# Lab notebook: a minibinder against a Bacillaceae peptidase

The target is a peptidase from Bacillaceae, possibly shown here as a single domain. Its site poses two chemical problems at once. One side offers an aromatic ring, a proline and small polar residues, which call for close, mostly nonpolar packing. The other side is crowded with lysines and arginines, which call for negative charge. A binder has to serve both with one compact surface.

Structures and binding effects alike are computed here; nothing has been measured.

Target sequence: MVTLNELKSKQYDMIYSLGYNCFPGIYMKKYFLRKQAGVIDWCISISLSHVNQLLKNRCKDLFVYEHLTYISSFGDGSTLRLRDKVYQIDSAHDFPSSINTENNWLSYNEVKEKYERRTERFLTSMETSSCILFIRMGGTYEEAKELEHILKGMVKNDFYILLLTNSEKELLSAANWDLPYTCVLHAPIFSMDVLRDDKVWEELLSGLVIK

Starting binder, 72 residues: MDERVERFFEFQLIALDDDDFGLFAKALAALLKSEGATDEQIERAIEIAREAFEAETIDFSEYLERLERELR

Predicted complex (target, then binder):
Amino acid sequence: MVTLNELKSKQYDMIYSLGYNCFPGIYMKKYFLRKQAGVIDWCISISLSHVNQLLKNRCKDLFVYEHLTYISSFGDGSTLRLRDKVYQIDSAHDFPSSINTENNWLSYNEVKEKYERRTERFLTSMETSSCILFIRMGGTYEEAKELEHILKGMVKNDFYILLLTNSEKELLSAANWDLPYTCVLHAPIFSMDVLRDDKVWEELLSGLVIK
Amino acid sequence: MDERVERFFEFQLIALDDDDFGLFAKALAALLKSEGATDEQIERAIEIAREAFEAETIDFSEYLERLERELR
């Protein structure tokens, strides 16, 4: 079992968000922990099992045209929300409604190229980094165990996971999950009041060290 | 300044990475043009956005004030 203090005793080459939404990426940026975007920082990825499928496939074919379907507007109408039907992961920040419509995604080629560049950069980092921290909101014990297995086959050197598992009553208390690479904390991860509370993110992220 | 422009600026710029600025700039230009901005105003707006992007900030308040002045 990995504690939050143990995570904070490490030095990381990279810290990446694995979702489930954009808040981990935003707050990592606020705390100067984000050297670059990962693949799904700005996506909606409710199910960790689908994120695991994405990682197992080395992110192959994410957001290819044939996988995409329009879901809704997003961000008070400022963007389109599109779903990859294969991975069940939604793009939420890539298709501005100023130049894209439900029936015509003018940005598609540029967005696909962007995700291909981010994927290549991410996979290179998996091979070259000495120590990586992954931050995820959402997941069951079995999904986290699978994530550890996938990352062990993908990351050449050291990694750790900070996982927030949903709890309506507990905030940042340790879960007793017996996982060798994962610190698991309880948090109300679907509460916008909690996700927008700077004090929550300060307790999580303050003292993490990036090289 | 139209609230749509403000939200576009904040929501899109926060998600931007080092190789994405061109797509953002096209979308910002299209939005501003649809709201009647001149080519000169659009150029200045893109430069303000570039400065915010290069500053790596998540607090856009100073940049939004400058943008509002440029757009009247």

In the starting model, binder helix 1 lays Phe8 against target Pro96 and Phe11 against target Gly75. Binder Asp17, Asp19 and Asp20, in the loop that follows, face target Lys114, Arg117, Arg118 and Arg121. Binder helix 2 adds Leu23, Lys26 and Ala27. Each trial below is compared with the parent sequence, meaning the best design so far.

## Trial 1: Leu16Gln

This substitution is strongly disfavored by the calculation, and the parent sequence stays. Binder Leu16, near the end of helix 1, makes only slight contact with target Lys29 and Arg118. With Gln16 the model no longer settles on a confident pose. Gln swaps a nonpolar side chain for a polar one, but such slight contacts do not explain so large a drop.

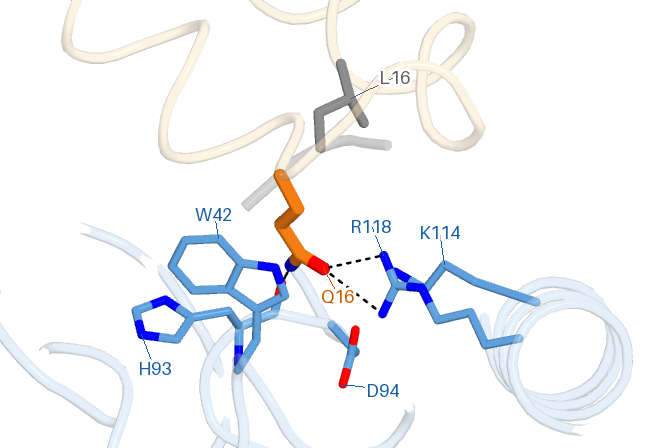
Leu16Gln near target residues Trp42, His93, Asp94, Lys114 and Arg118, with the old side chain in gray, the new one in orange and the target in blue. Throughout, dashed lines are the polar contacts of just the one model drawn; some don't hold up in repeat predictions, and the text doesn't count them.

## Trial 2: Glu62Pro

The modelled interface improves, and Glu62Pro becomes part of the parent sequence. Position 62 lies in binder helix 4 and has no steady target contact with either residue. The changes appear elsewhere: binder Ile14 now packs on target Ile26, and binder Asp17 hydrogen-bonds to target Trp42 and packs on Arg118, while Ile58 loses its packing on Lys29. Why a distant proline would bring this about is not clear from the contacts.

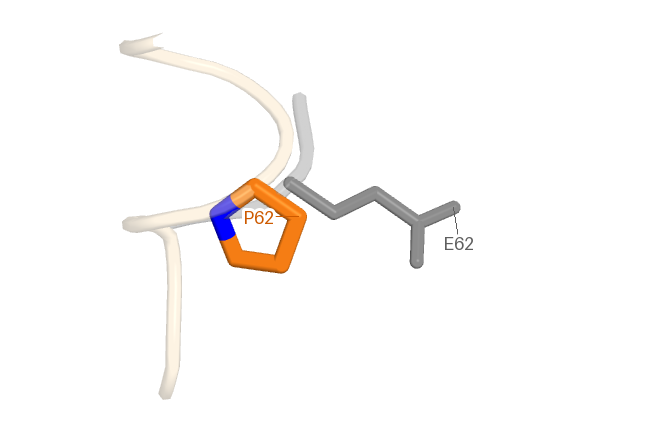
Glu62Pro in binder helix 4, with no target residue close enough to be drawn.

## Trial 3: Asp17Phe/Ala27Phe

The pair is predicted to bind much worse, so the parent sequence is kept. Binder Asp17 forms salt bridges with target Arg34 and Arg118 and a hydrogen bond to Trp42. Binder Ala27, in helix 2, packs on target Pro96 and Ile99, and its backbone hydrogen-bonds to Ser98. No reliable pose remains with the two phenylalanines. Losing a negative charge and crowding a small site are both plausible causes, but the trial cannot separate them.

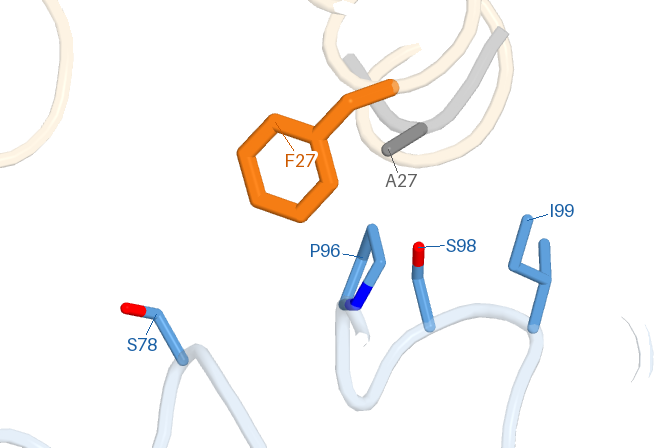
Ala27Phe near target residues Ser78, Pro96, Ser98 and Ile99.

## Trial 4: Phe11Asp

Phe11Asp is less likely to bind, by the model, and is not carried forward. In the parent sequence, binder Phe11 packs on target Phe74, Gly75, Thr79 and His93, and its backbone hydrogen-bonds to His93. Asp11 only grazes Gly75 and His93. A short, charged side chain probably cannot replace the aromatic packing, even though binder Gln12 gains a hydrogen bond to the His93 backbone.

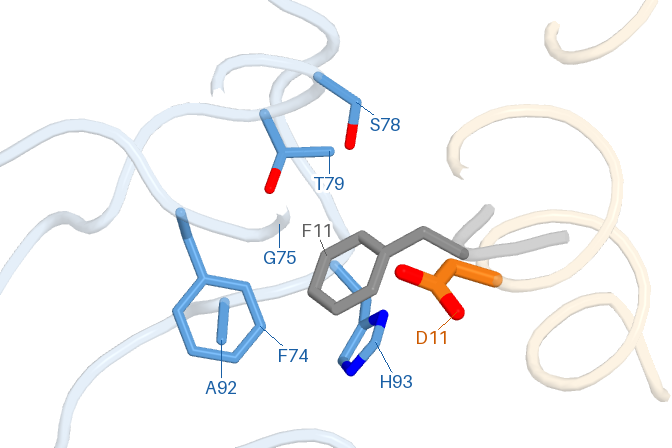
Phe11Asp near target residues Phe74, Gly75, Ser78, Thr79, Ala92 and His93.

## Trial 5: Ala27Gly/Glu35Gln

The calculation sees almost no difference, and the parent sequence stays. Binder Gly27 gives up the packing on target Pro96 and Ile99 but keeps the backbone hydrogen bond to Ser98. Position 35, also in helix 2, has no steady target contact before or after. Binder Phe11 loses its packing on Phe74, Thr79 and His93, while Gln12 gains packing on Thr79 and His93. These shifts may offset one another, though neither substitution can be judged alone.

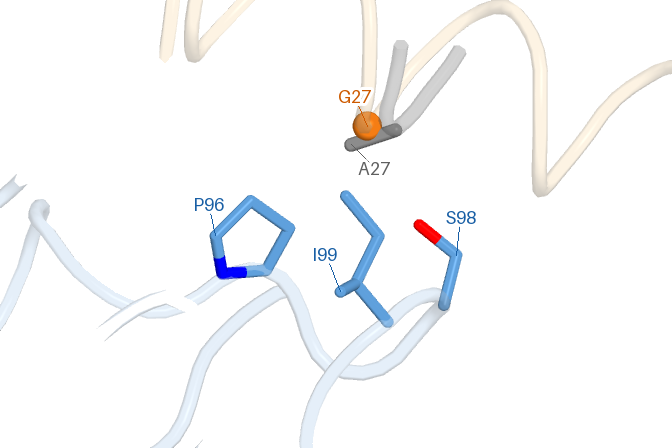
Ala27Gly near target residues Pro96, Ser98 and Ile99.

## Trial 6: Phe11Gln

Here the modelled interface deteriorates, and the parent sequence is retained. Binder Gln11 still packs on target Gly75 and gains a hydrogen bond to Ser78, but the packing on Phe74, Thr79 and His93 is gone. One new polar contact probably does not repay the loss of an aromatic ring.

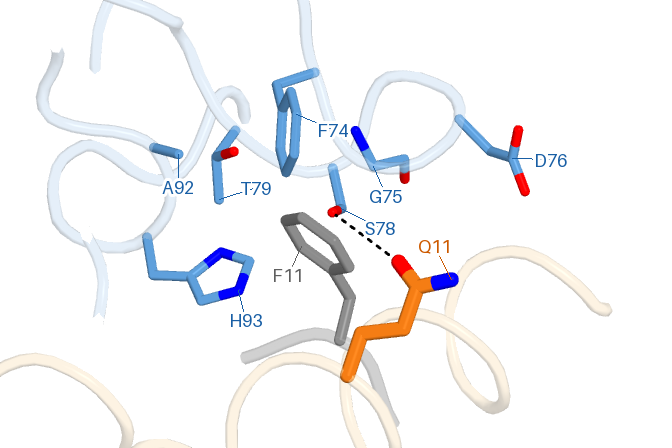
Phe11Gln near target residues Phe74, Gly75, Asp76, Ser78, Thr79, Ala92 and His93.

## Trial 7: Gln12Arg

Gln12Arg is predicted to destabilize the complex severely, leaving the parent sequence unchanged. Binder Gln12, in helix 1, lightly touches target Ser78, Thr79, His93 and Pro96. Arg12 leaves the model without a trustworthy pose. The longer, positively charged side chain may be hard to accommodate in this spot.

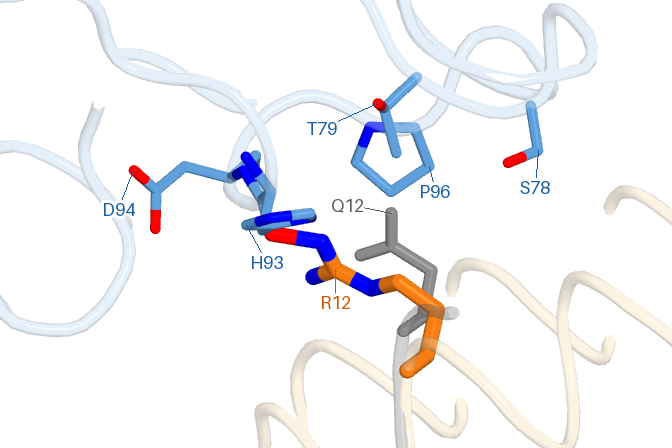
Gln12Arg near target residues Ser78, Thr79, His93, Asp94 and Pro96.

## Trial 8: Leu23Met

This swap is close to neutral in the calculation, and it is not carried forward. Binder Leu23, in helix 2, packs on target Ser107; Met23 packs on Glu110 and Val111 instead. Binder Asp20 loses its salt bridge with target Lys114. Both side chains are nonpolar and similar in size, which may be why the prediction hardly moves.

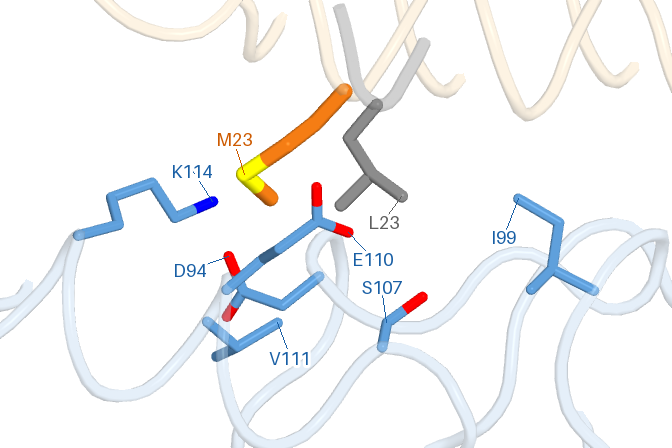
Leu23Met near target residues Asp94, Ile99, Ser107, Glu110, Val111 and Lys114.

## Trial 9: Phe11Val/Leu31Pro

The double substitution is much less likely to bind, by the model, and the parent sequence holds. Val11 is nonpolar but smaller than Phe11 and has no ring to pack against target Phe74 and His93. Leu31, in binder helix 2, only brushes target Ser98, and proline there could disturb the helix. The pose is no longer confident, and the blame cannot be divided between the two.

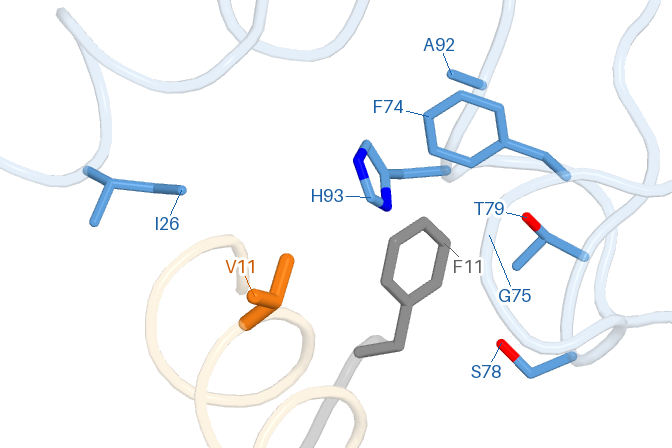
Phe11Val near target residues Ile26, Phe74, Gly75, Ser78, Thr79, Ala92 and His93.

## Trial 10: Gln12Arg/Leu23Phe

Strongly disfavored by the calculation, this pair also leaves the parent sequence in place. Again the model finds no dependable pose. Gln12Arg was predicted to do comparable harm by itself, so it may account for the result. What Phe23 contributes, next to target Ser107, remains unknown.

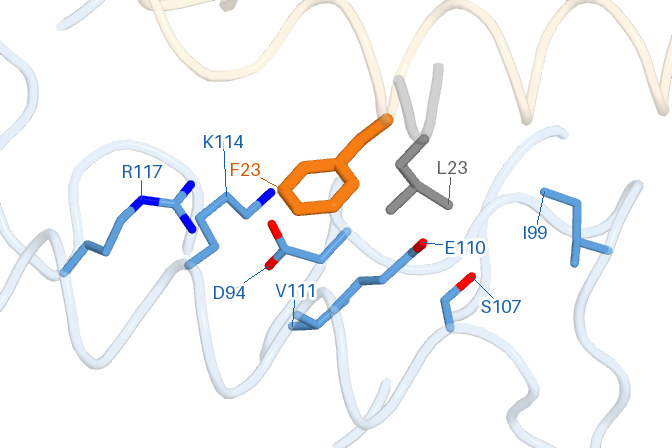
Leu23Phe near target residues Asp94, Ile99, Ser107, Glu110, Val111, Lys114 and Arg117.

## Trial 11: Phe8Trp/Leu23Ala

The complex is predicted to be far less stable, and the parent sequence is kept. Binder Trp8 still packs on target Pro96, but Ala23 only skims Glu110 and Arg117. The whole pose shifts: binder Phe11 leaves Phe74, Gly75 and Thr79 for Cys22, Ile26 and Trp42. A bulkier residue at 8 and a smaller one at 23 could each disturb the fit, and they were not tested apart.

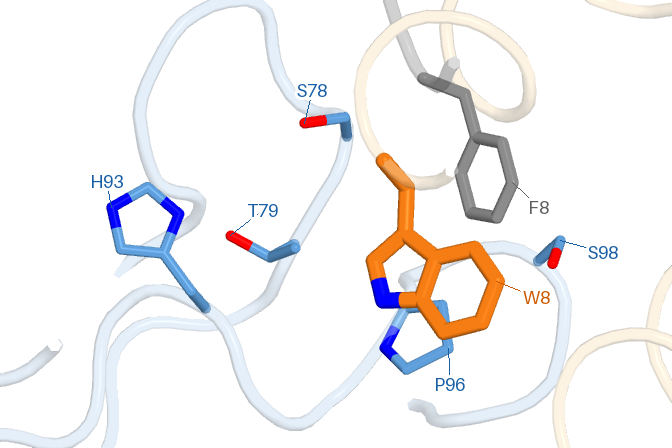
Phe8Trp near target residues Ser78, Thr79, His93, Pro96 and Ser98.

## Trial 12: Asp20Gln

Asp20Gln is predicted to bind worse, so the parent sequence stands. Binder Asp20, in the loop after helix 1, packs on target Lys114 and forms salt bridges with Lys114 and Arg118. Gln20 keeps only the packing. Its neutral side chain cannot form those salt bridges, a likely reason for the decline.

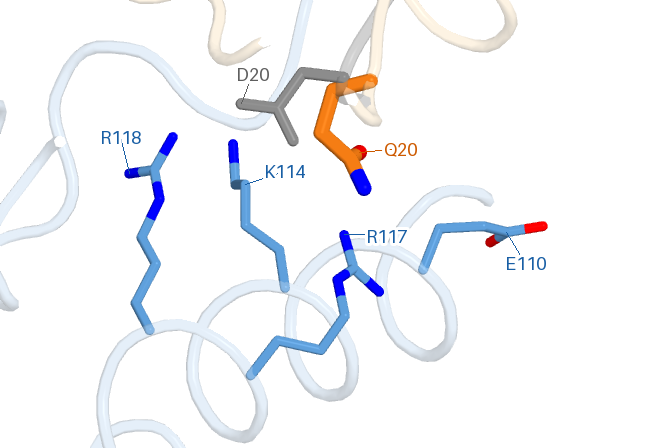
Asp20Gln near target residues Glu110, Lys114, Arg117 and Arg118.

## Trial 13: Phe8Tyr

The modelled interface deteriorates sharply, and the substitution is dropped. Binder Tyr8 retains the packing on target Pro96, yet binder Phe11 loses Phe74, Gly75 and Thr79 and moves onto Ile26. Tyr adds a polar hydroxyl to the ring, which may suit this packed position poorly.

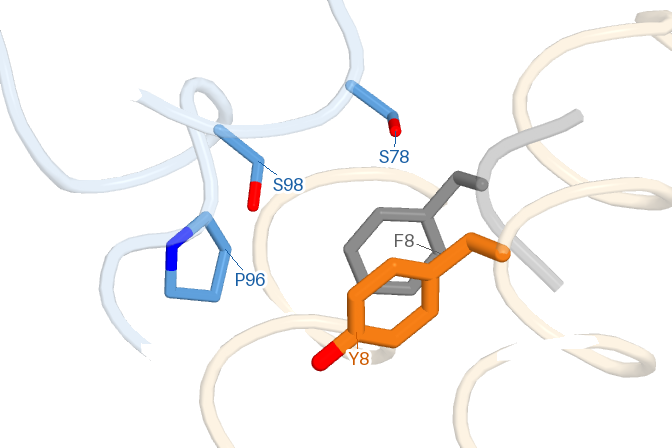
Phe8Tyr near target residues Ser78, Pro96 and Ser98.

## Trial 14: Leu16Thr/Ile58Thr

The pair is strongly favored by the calculation and becomes the new parent sequence. Binder Thr16 still only grazes target Lys29, and Thr58, in a loop, still packs on Lys30. Elsewhere, binder Phe11 gains packing on Ser78, and Gln12 gains hydrogen bonds to the side chain and backbone of His93. Asp17 loses packing on Ala37, and Ala27 loses Ile99. The direct contacts barely change, so they do not explain the size of the gain or show which threonine matters.

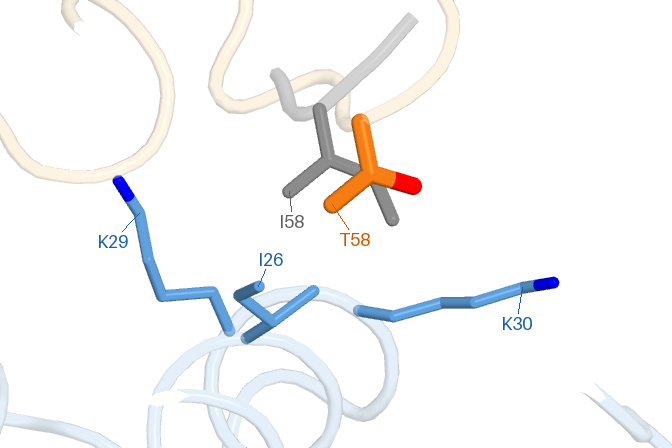
Ile58Thr near target residues Ile26, Lys29 and Lys30.

## Trial 15: Phe8Leu/Asp20Glu

Together these are predicted to bind far worse, and the parent sequence remains. Binder Phe8 now packs on target Ser78 and Pro96, and Asp20 keeps its salt bridges with Lys114 and Arg118. No confident pose survives the pair. Leu8 lacks the aromatic ring, while Glu20 keeps the charge on a longer side chain; either could be at fault.

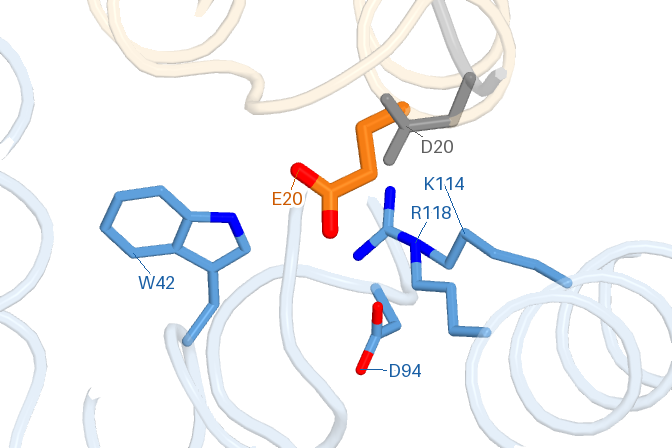
Asp20Glu, laid onto the earlier design's pose, near target residues Trp42, Asp94, Lys114 and Arg118.

## Trial 16: Asp20Ala

Asp20Ala is much less likely to bind, by the model, and is not kept. Binder Ala20 merely grazes target Lys114 and Arg118, without salt bridges. Binder Phe11 also loses Ser78, and Gln12 loses its hydrogen bonds to His93. Removing the negative charge beside two basic residues is the probable main cost.

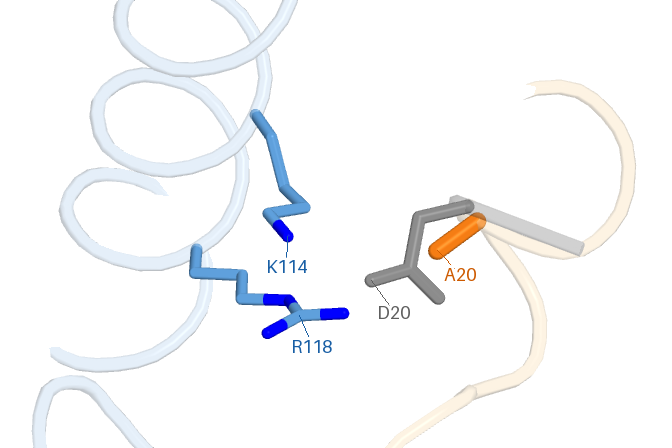
Asp20Ala near target residues Lys114 and Arg118.

## Trial 17: Ala15Ser

The calculation strongly disfavors this substitution, and the parent sequence stays. Binder Ala15, in helix 1, packs on target Trp42 and His93, and its backbone hydrogen-bonds to Trp42. Ser15 keeps all of that and adds a hydrogen bond to His93. The contacts therefore do not explain the drop; a polar group in a tight, nonpolar spot may carry a cost they do not show.

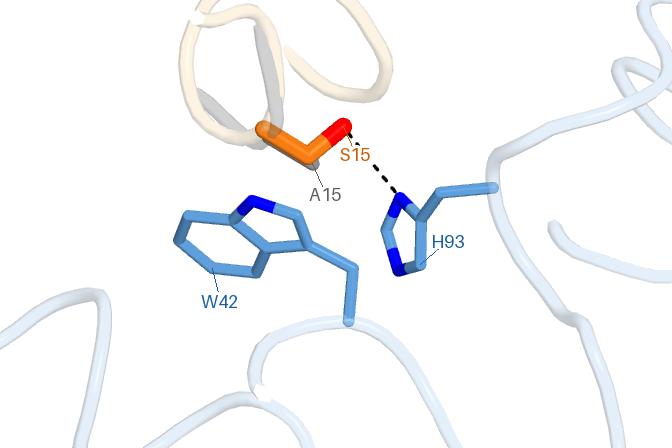
Ala15Ser near target residues Trp42 and His93.

## The final design

The best design overall carries Leu16Thr, Ile58Thr and Glu62Pro. It is predicted to bind far better than the starting binder, with a confident modelled interface.

Final sequence: MDERVERFFEFQLIATDDDDFGLFAKALAALLKSEGATDEQIERAIEIAREAFEAETTDFSPYLERLERELR

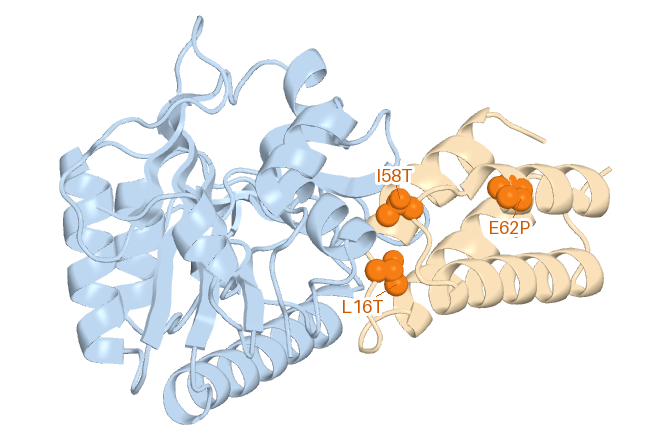
The whole final complex, with the target in pale blue, the binder in pale orange and the side chains that differ from the start shown as orange spheres.

## What this target wants from a binder

The predictions favor an aromatic anchor on binder helix 1. Phe11, against target Phe74, Gly75, Ser78, Thr79 and His93, is the clearest case: Asp and Gln are both worse alone, and Val fails alongside a second change. Phe8, against Ser78 and Pro96, should also stay; Tyr is much worse alone, while Trp and Leu were tried only in company.

Between and beside these rings, the model prefers restraint. Position 15 favors Ala over Ser, and position 12 favors Gln over Arg. At position 27, Phe appears only in a failed pair, while Gly appears in a neutral one, so a small residue is the safer choice.

Facing the basic patch, the predictions favor Asp20, which pairs with target Lys114 and Arg118. Gln and Ala are both worse, and Glu is unresolved. Asp17 makes similar salt bridges, but its only replacement came in a pair. At position 23, Leu and Met look interchangeable, while Ala and Phe remain untested alone.

Positions with little or no direct contact still matter. Gln16 is strongly disfavored, Thr16 with Thr58 is strongly favored, and Pro62 helps without touching the target. Contacts alone are thus an incomplete guide here, and every one of these preferences awaits measurement.